The target is uL13, a protein of the large ribosomal subunit, from an archaeon of the TACK group. The binder, an antibody Fv, meets it at a largely helical site edged by loops and a short strand.

Target sequence: MTVIDAENSIAGRLASIVAKRLLEGERIIIVNAEKAVISGNRKSVINEFKSMLEIKTLRNPKRGPKRSRRPDKILKDIVWGMLPKHNYRGRSAFKRLKVYIGFPDEFKKFKVEKIAEADISRLKGKYVYLGDVAKEIGWRGL

Starting Fv: VH: QVQLVQSGAEVKKPGASVKVSCKAFGYTFTVYNIHWVRQAPGQGLEWVGWIDPNDGDTNYAQKFQGRVTMTRDTSISTAYMELSRLRSDDTAVYYCARLSLIYEMLDIWGQGTMVTVSS VL: DIQMTQSPSSVSASVGDRVTIACRASESIGLGLNWYQQRPGKAPQLLIYAASALASGVPSRFSGSGSGTDFTLTINSLQPEDFATYYCQQYDDDPLTFGGGTKLEIK

Here is the predicted structure of the unmutated complex.
């Protein structure tokens, strides 16, 4: 079992590395999901996420299922986007992933890993924290 | 439907300038950076630069610094690339493409604009 | 700048064959690699992102692998529509750079 700290990690780059390690058989816990970042200016990123909510609502004319507004579920969905979706391998890998808001005490006994390749210092442009995106699309916060 | 539609082919003489347009349909234009990529006949893809349509910020490949200007008009959802002091080796198809934010991929490409520079 | 080297520059293959195309980065790019397919006279199309994730609508006969500096694109059971030029592209740092391309031709 591996505990990965998402604080100041570029969400897409973190997710790609996590997806690869899940496919290799690792069980992964991601903590501090709200402190991951999305590349782009704040308004653009928020508008993209709001647009994605509208598409999902239209796909269910009776009662649209709501896309998750929680940072942990959003980050988990980003990882899912990088896994094979049409076979057992991708689905099994996804089951080995758990994502949390904040840092639950039960995981503090494990060695915590930071993913250097996803660090915010590699980003040359604007970014926004996933917790801030989530709040703008309906998450109440911690 | 999401698409990028570019202006038509251009024929220019050496030393002139060309301005290629790229109009966005089916998505919010200001959300995604627009990248410009060119391809000389029979050659590979070469990155020219990007523009952030939200604020007009740009980043150009060193090779084109000083000769390329990227602009946009958000009222008509259109990006522009202008290349000045044209040379015969600027003959290429010029593509615009949209960069996705989360996965950092050029997911939507324009059809390309052929720019021919000849005496 | 991060240089991307593709090999081979061209390959001849028959329908049904398995084809592998290599891409090497001049420095580690993690998983920051995309693959594009370009058919003659057409714009490039995204095929694979993050080294191994299939873009929407891409057939499962395509796969990507690798990390760091060494990457491969594999086409299992080649189809007539797969005869095209393939480009790798890194997105780890600006300037974005492309491999030189691999032209896949019918034998």
């Amino acid at each position: 079992m591996t505990v990965i700290d998402a604080e100041n990690s570029i969400a897409g780059r973190l997710a790609s590395i996590v997806a690869k390690r899940l496919l290799e058989g690792e069980r992964i816990i991601i903590v501090n999901a709200e402190k991951a970042v999305i590349s782009g200016n704040r308004k653009s990123v928020i508008n993209e996420f709001k647009s994605m909510l509208e598409i999902k609502t239209l796909r269910n004319p009776k009662r649209g299922p709501k896309r998750s507004r929680r940072p942990d579920k959003i980050l988990k969905d980003i990882v899912w986007g990088m896994l094979p979706k049409h076979n057992y391998r991708g689905r099994s890998a996804f089951k080995r992933l758990k994502v949390y808001i904040g840092f639950p005490d039960e995981f503090k006994k494990f060695k915590v890993e930071k993913i250097a390749e996803a660090d915010i210092s590699r980003l040359k442009g604007k970014y926004v924290y996933l917790g801030d995106v989530a709040k703008e699309i309906g998450w109440r916060g911690l | 439907q999401v698409q990028l539609v570019q202006s038509g082919a251009e024929v220019k003489k050496p030393g002139a300038s060309v301005k290629v347009s790229c109009k966005a349909f089916g998505y919010t234009f200001t959300v995604y950076n627009i990248h410009w990529v060119r391809q000389a006949p029979g050659q590979g893809l070469e990155w020219v630069g990007w523009i952030d349509p939200n604020d007009g910020d740009t980043n150009y490949a060193q090779k084109f610094q000083g000769r390329v200007t990227m602009t946009r008009d958000t009222s008509i959802s259109t990006a522009y690339m202008e290349l000045s002091r044209l040379r015969s080796d600027d003959t290429a198809v010029y593509y615009c493409a949209r960069l996705s934010l989360i996965y950092e991929m050029l997911d939507i490409w324009g059809q390309g604009t052929m720019v021919t520079v000849s005496s | 700048d991060i240089q991307m080297t593709q090999s081979p520059s061209s390959v001849s293959a028959s329908v049904g064959d398995r084809v592998t195309i290599a891409c090497r980065a001049s420095e580690s790019i993690g998983l920051g690699l995309n693959w594009y397919q370009q058919r003659p006279g057409k714009a490039p199309q995204l095929l694979i992102y993050a080294a191994s994730a299939l873009a929407s609508g891409v057939p499962s006969r395509f796969s990507g692998s690798g990390s760091g500096t060494d990457f491969t694109l594999t086409i299992n059971s080649l189809q007539p529509e797969d005869f095209a030029t393939y480009y790798c592209q890194q997105y780890d740092d600006d300037p974005l750079t492309f491999g030189g391309g691999t032209k896949l031709e019918i034998k």

The site includes hydrophobic target residues (Ile17, Val45, Phe49, Ile78, Met82) and charged ones (Arg13, Lys20, Glu48, Arg122, Lys124, Lys126). Numbering runs sequentially along each chain and follows no antibody scheme. All structures and binding changes here are computed by a model, and none is measured.

What happens when the first step makes the light-chain substitution D94E? Predicted binding is essentially unchanged. Asp94 in CDR-L3 has no consistent partner, and the longer glutamate only grazes target Lys124, apparently too little to matter. The starting design remains the incumbent, the best so far.

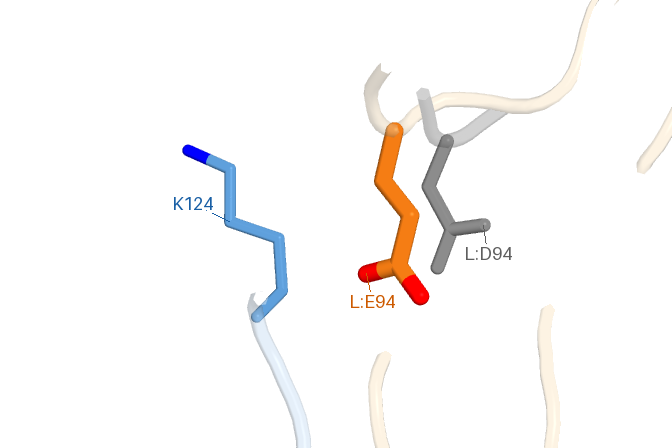
Light-chain D94E beside target Lys124, with the old side chain gray, the new one orange and target residues blue. Here and below, any dashes link polar atoms that lie close in one sampled model; the description keeps to bonds found in a majority of the models.

How does heavy-chain Y103R fare together with light-chain A53Q? The pair ranks far lower. Tyr103 in CDR-H3 lies against target Ile78 and Met82 and hydrogen-bonds to the Ile78 backbone, while Ala53 in CDR-L2 brushes target Gly81 and Met82. A charged arginine probably suits this nonpolar patch poorly, but the variant cannot be placed reliably, and neither substitution is tested alone.

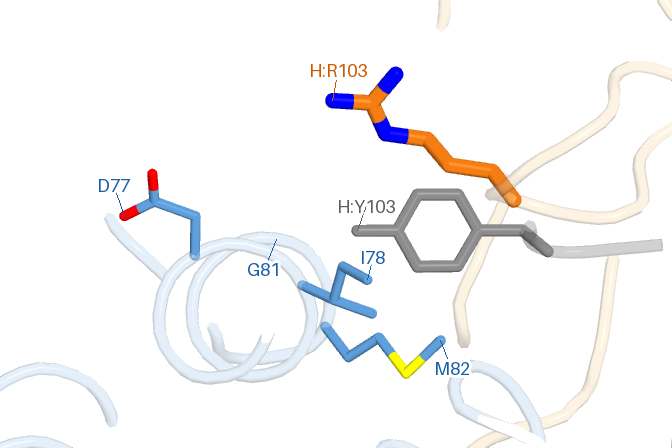
Heavy-chain Y103R with target Asp77, Ile78, Gly81 and Met82.

What about light-chain L31T? Predicted binding is reduced. Leu31 in CDR-L1 rests on target Ser16, Ile17 and Lys20, along one face of a helix. The variant's contacts are uncertain, but the shorter, more polar threonine presumably covers that face less well.

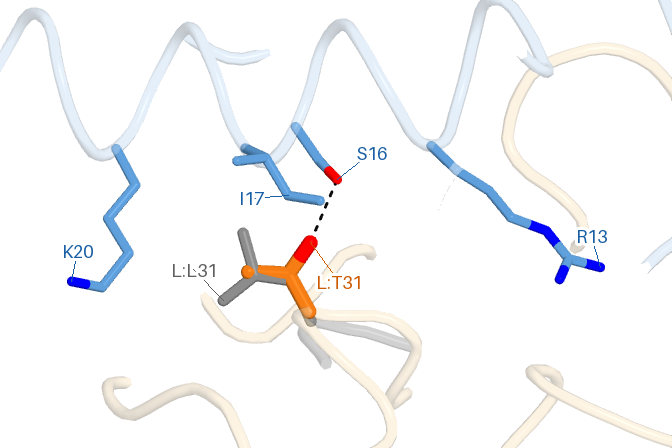
Light-chain L31T with target Arg13, Ser16, Ile17 and Lys20.

Which way does light-chain Y91D move things? It is computed to be strongly unfavorable. Tyr91 in CDR-L3 only skims target Arg13, and the variant has no dependable pose, so the contacts do not explain the loss. The aromatic ring may support the neighboring antibody loops in a way that a small, charged aspartate cannot.

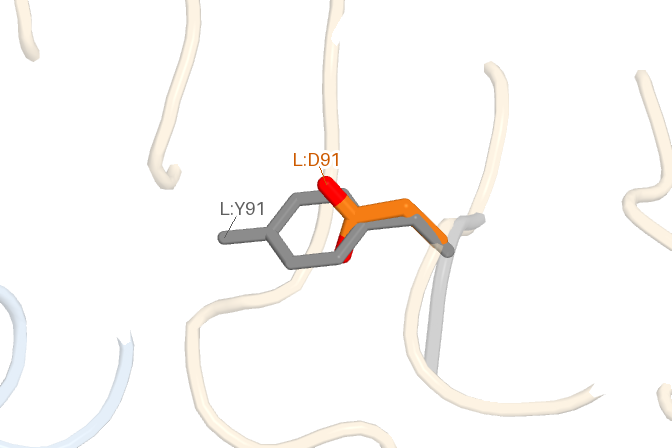
Light-chain Y91D laid onto the incumbent's pose, with no target residue close enough to draw.

Suppose the threonine comes with a neighbor, as light-chain G30K/L31T? This is predicted to impair binding severely. Gly30 has no regular target contact, Leu31 is again removed from the target helix, and the resulting pose is uncertain. The loss exceeds that of L31T alone, suggesting that lysine adds a cost, perhaps through loop strain or repulsion from target Lys20.

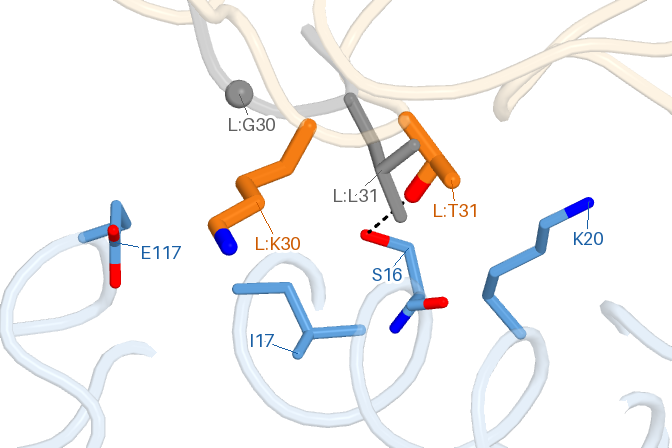
Light-chain G30K/L31T with target Ser16, Ile17, Lys20 and Glu117.

What would you expect from heavy-chain M105K with light-chain A53V? Predicted binding is greatly improved, and both substitutions enter the new incumbent. Where Ala53 brushed the target, Val53 sits against Met82, although light-chain Ala50 loses its own Met82 contact and light-chain Tyr49 loses a hydrogen bond to the target Gly81 backbone. Position 105 in CDR-H3 makes no lasting target contact with either side chain. Better hydrophobic packing is plausible, but the gain can be credited only to the pair.

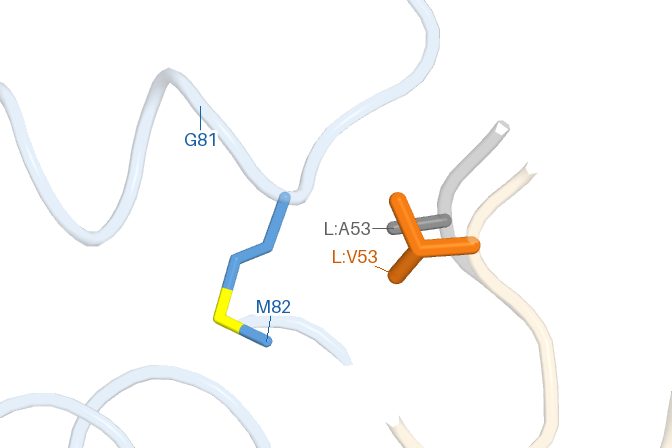
Light-chain A53V with target Gly81 and Met82.

Where does heavy-chain L101I land? It ranks far below the incumbent. Leu101 in CDR-H3 leans on target Glu48, whereas isoleucine lies against target Ser44 and makes a backbone hydrogen bond to Glu48. These contacts hardly explain so large a loss. Branching closer to the backbone may disturb the loop's fit.

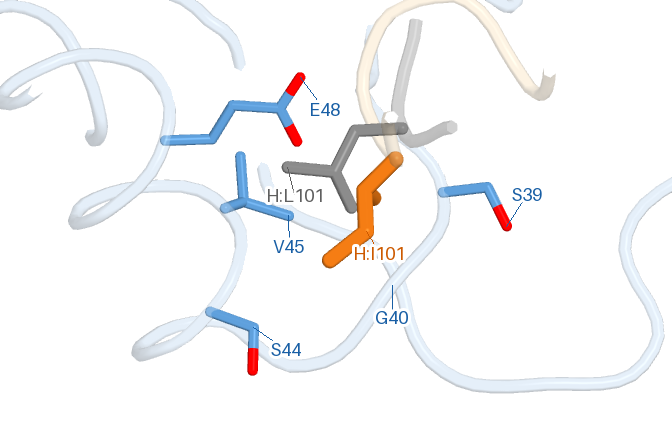
Heavy-chain L101I with target Gly40, Ser44, Val45 and Glu48.

And heavy-chain Y103E combined with light-chain L31T? Together they are predicted to diminish binding sharply. Glu103 gives up tyrosine's packing and hydrogen bond at target Ile78 and scarcely reaches Met82. Thr31 hydrogen-bonds to target Ser16 and still meets Ile17 but loses Lys20, which light-chain Ser67 now contacts. Both substitutions reduce nonpolar coverage, a likely cause, though their shares cannot be separated.

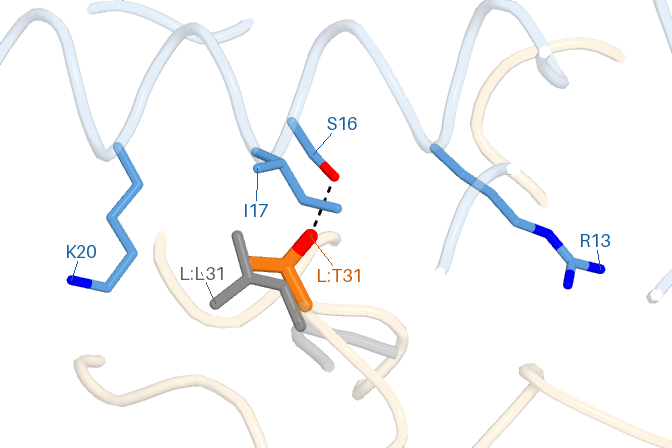
Light-chain L31T, from the paired substitutions, with target Arg13, Ser16, Ile17 and Lys20.

What if the side chain is removed, as in light-chain L31G? Predicted binding is greatly reduced. No trustworthy pose emerges, but glycine has nothing to replace leucine's contact with target Ser16, Ile17 and Lys20, and it may also loosen the loop.

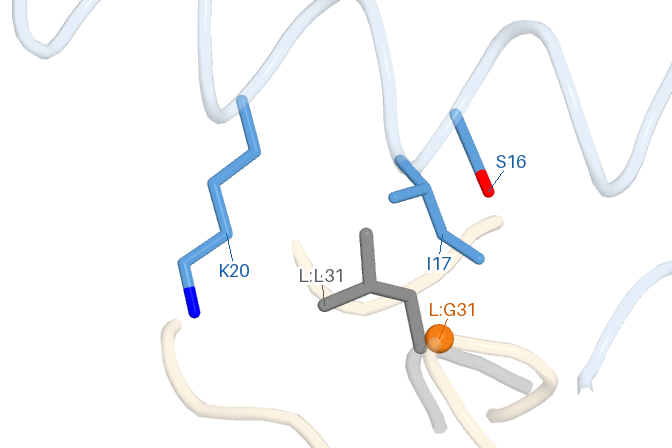
Light-chain L31G with target Ser16, Ile17 and Lys20.

What if it is enlarged instead, as in light-chain L31W? This too ranks far lower, again without a reliable pose. Tryptophan is hydrophobic but may be too bulky for leucine's place on the target helix. Taken with threonine and glycine, it suggests that size and shape matter here alongside nonpolar character.

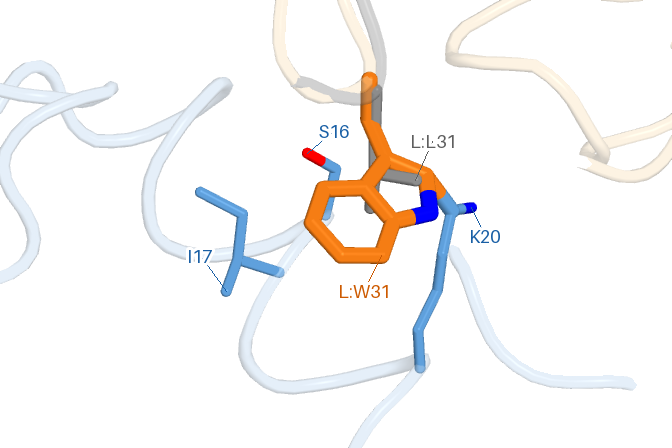
Light-chain L31W with target Ser16, Ile17 and Lys20.

How does the adjacent position respond to light-chain G32S? The step is predicted to boost binding, and the variant becomes the incumbent. Gly32 has no stable target contact, whereas serine lightly meets target Arg13, and light-chain Asp92 gains packing against target Arg122. With so little direct contact, serine may work by steadying CDR-L1.

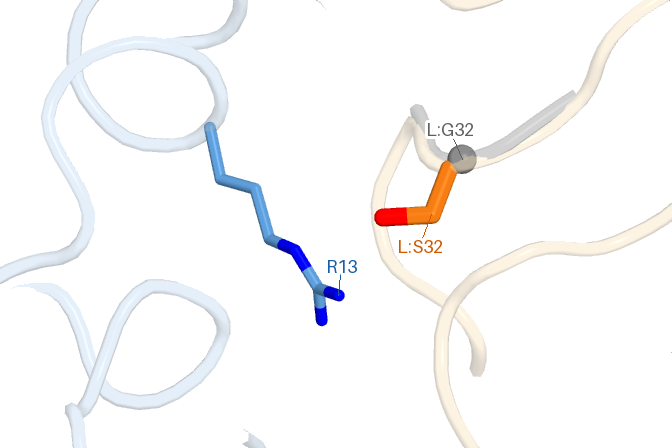
Light-chain G32S with target Arg13.

What follows from heavy-chain Y32H with light-chain S32G? The combination is computed to be highly unfavorable. In CDR-H1, histidine loses tyrosine's hydrogen bond to target Glu48, while the light-chain glycine gives up the touch on target Arg13. Heavy-chain Glu104 gains packing on Arg13, but heavy-chain Leu101 and light-chain Tyr91 and Asp92 lose theirs on target Val45, Arg13 and Arg122, respectively. Undoing the previous step probably explains part of the drop, and histidine may add the rest.

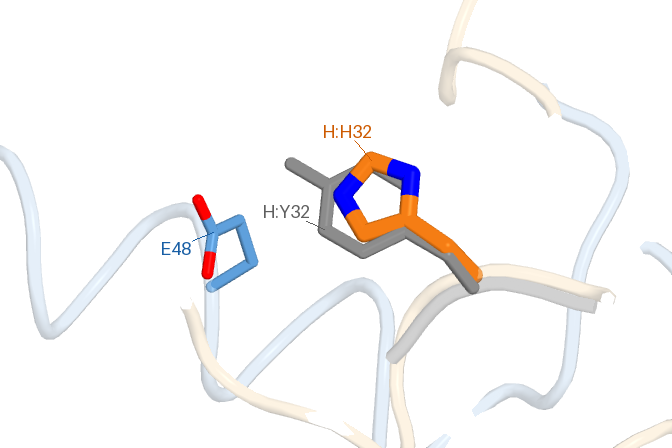
Heavy-chain Y32H with target Glu48.

What does heavy-chain L99F do? It is predicted to improve binding and is carried forward. Neither side chain at this CDR-H3 position consistently touches the target, so the larger ring may act by repositioning the loops. Heavy-chain Val31 gains contact with target Asn47, and heavy-chain Tyr32 trades its hydrogen bond to target Glu48 for packing. Heavy-chain Asp52 exchanges a salt bridge with target Lys126 for a hydrogen bond to target Ser44, which loses its bond to the backbone of heavy-chain Thr30.

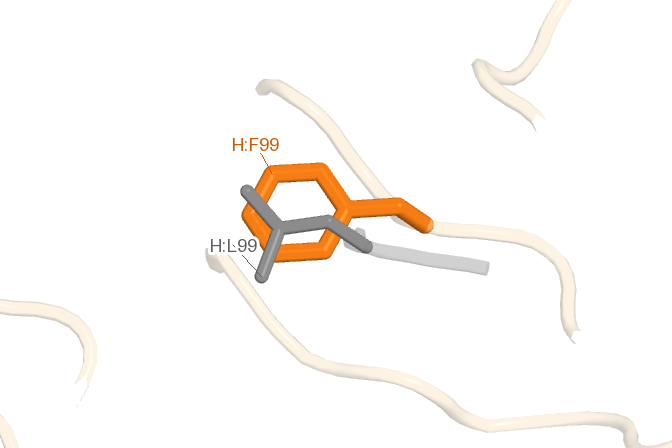
Heavy-chain L99F, with no target residue close enough to draw.

How does heavy-chain V31T compare? Predicted binding stays about the same, so the incumbent stands. Val31 in CDR-H1 lies against target Asn47 and Glu48, and the similarly shaped threonine keeps only Glu48. The Asn47 contact therefore seems to count for little.

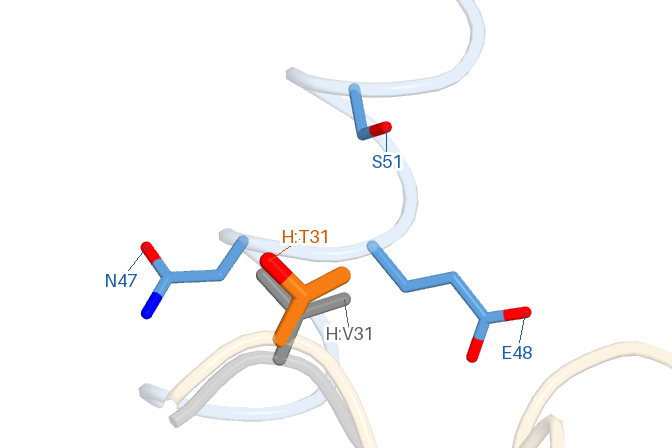
Heavy-chain V31T with target Asn47, Glu48 and Ser51.

The best design overall carries heavy-chain L99F/M105K and light-chain G32S/A53V. It ranks far higher than the start, and its interface is predicted with confidence.

Final Fv: VH: QVQLVQSGAEVKKPGASVKVSCKAFGYTFTVYNIHWVRQAPGQGLEWVGWIDPNDGDTNYAQKFQGRVTMTRDTSISTAYMELSRLRSDDTAVYYCARFSLIYEKLDIWGQGTMVTVSS VL: DIQMTQSPSSVSASVGDRVTIACRASESIGLSLNWYQQRPGKAPQLLIYAASVLASGVPSRFSGSGSGTDFTLTINSLQPEDFATYYCQQYDDDPLTFGGGTKLEIK

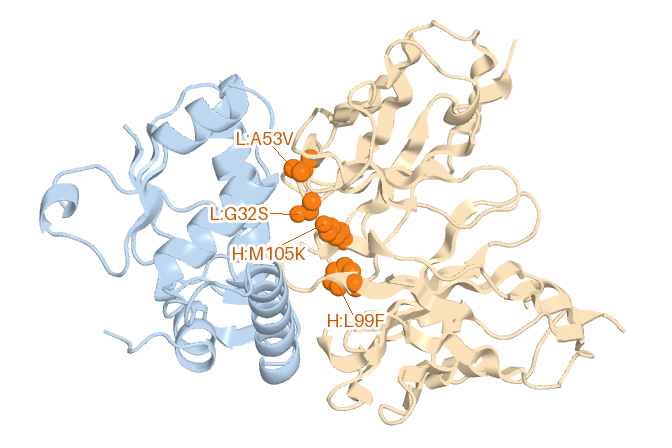
The final complex, with the target pale blue, the binder pale orange and side chains that differ from the start as orange spheres.

So what does this target want from a binder? The predictions favor well-fitted nonpolar side chains: light-chain Leu31 on target Ser16, Ile17 and Lys20, heavy-chain Leu101 near target Val45 and Glu48, and heavy-chain Tyr103 with light-chain Val53 on target Met82. The evidence for the last two comes from paired substitutions, with Val53 arriving alongside heavy-chain Lys105. Light-chain Ser32 and Tyr91 and heavy-chain Phe99 are also favored, possibly as loop supports.

Other modelled contacts go untested. Heavy-chain Ile102 covers target Phe49 and Ile78, while acidic heavy-chain Asp55 and Glu104 and light-chain Asp92 and Asp93 pair with the target's basic Arg13, Arg122, Lys124 and Lys126.

The predictions disfavor shrinking or enlarging light-chain Leu31, moving the branch of heavy-chain Leu101, and placing aspartate at light-chain 91. On the weaker evidence of pairs, they also discourage either charge at heavy-chain 103, histidine at heavy-chain 32 and lysine at light-chain 30.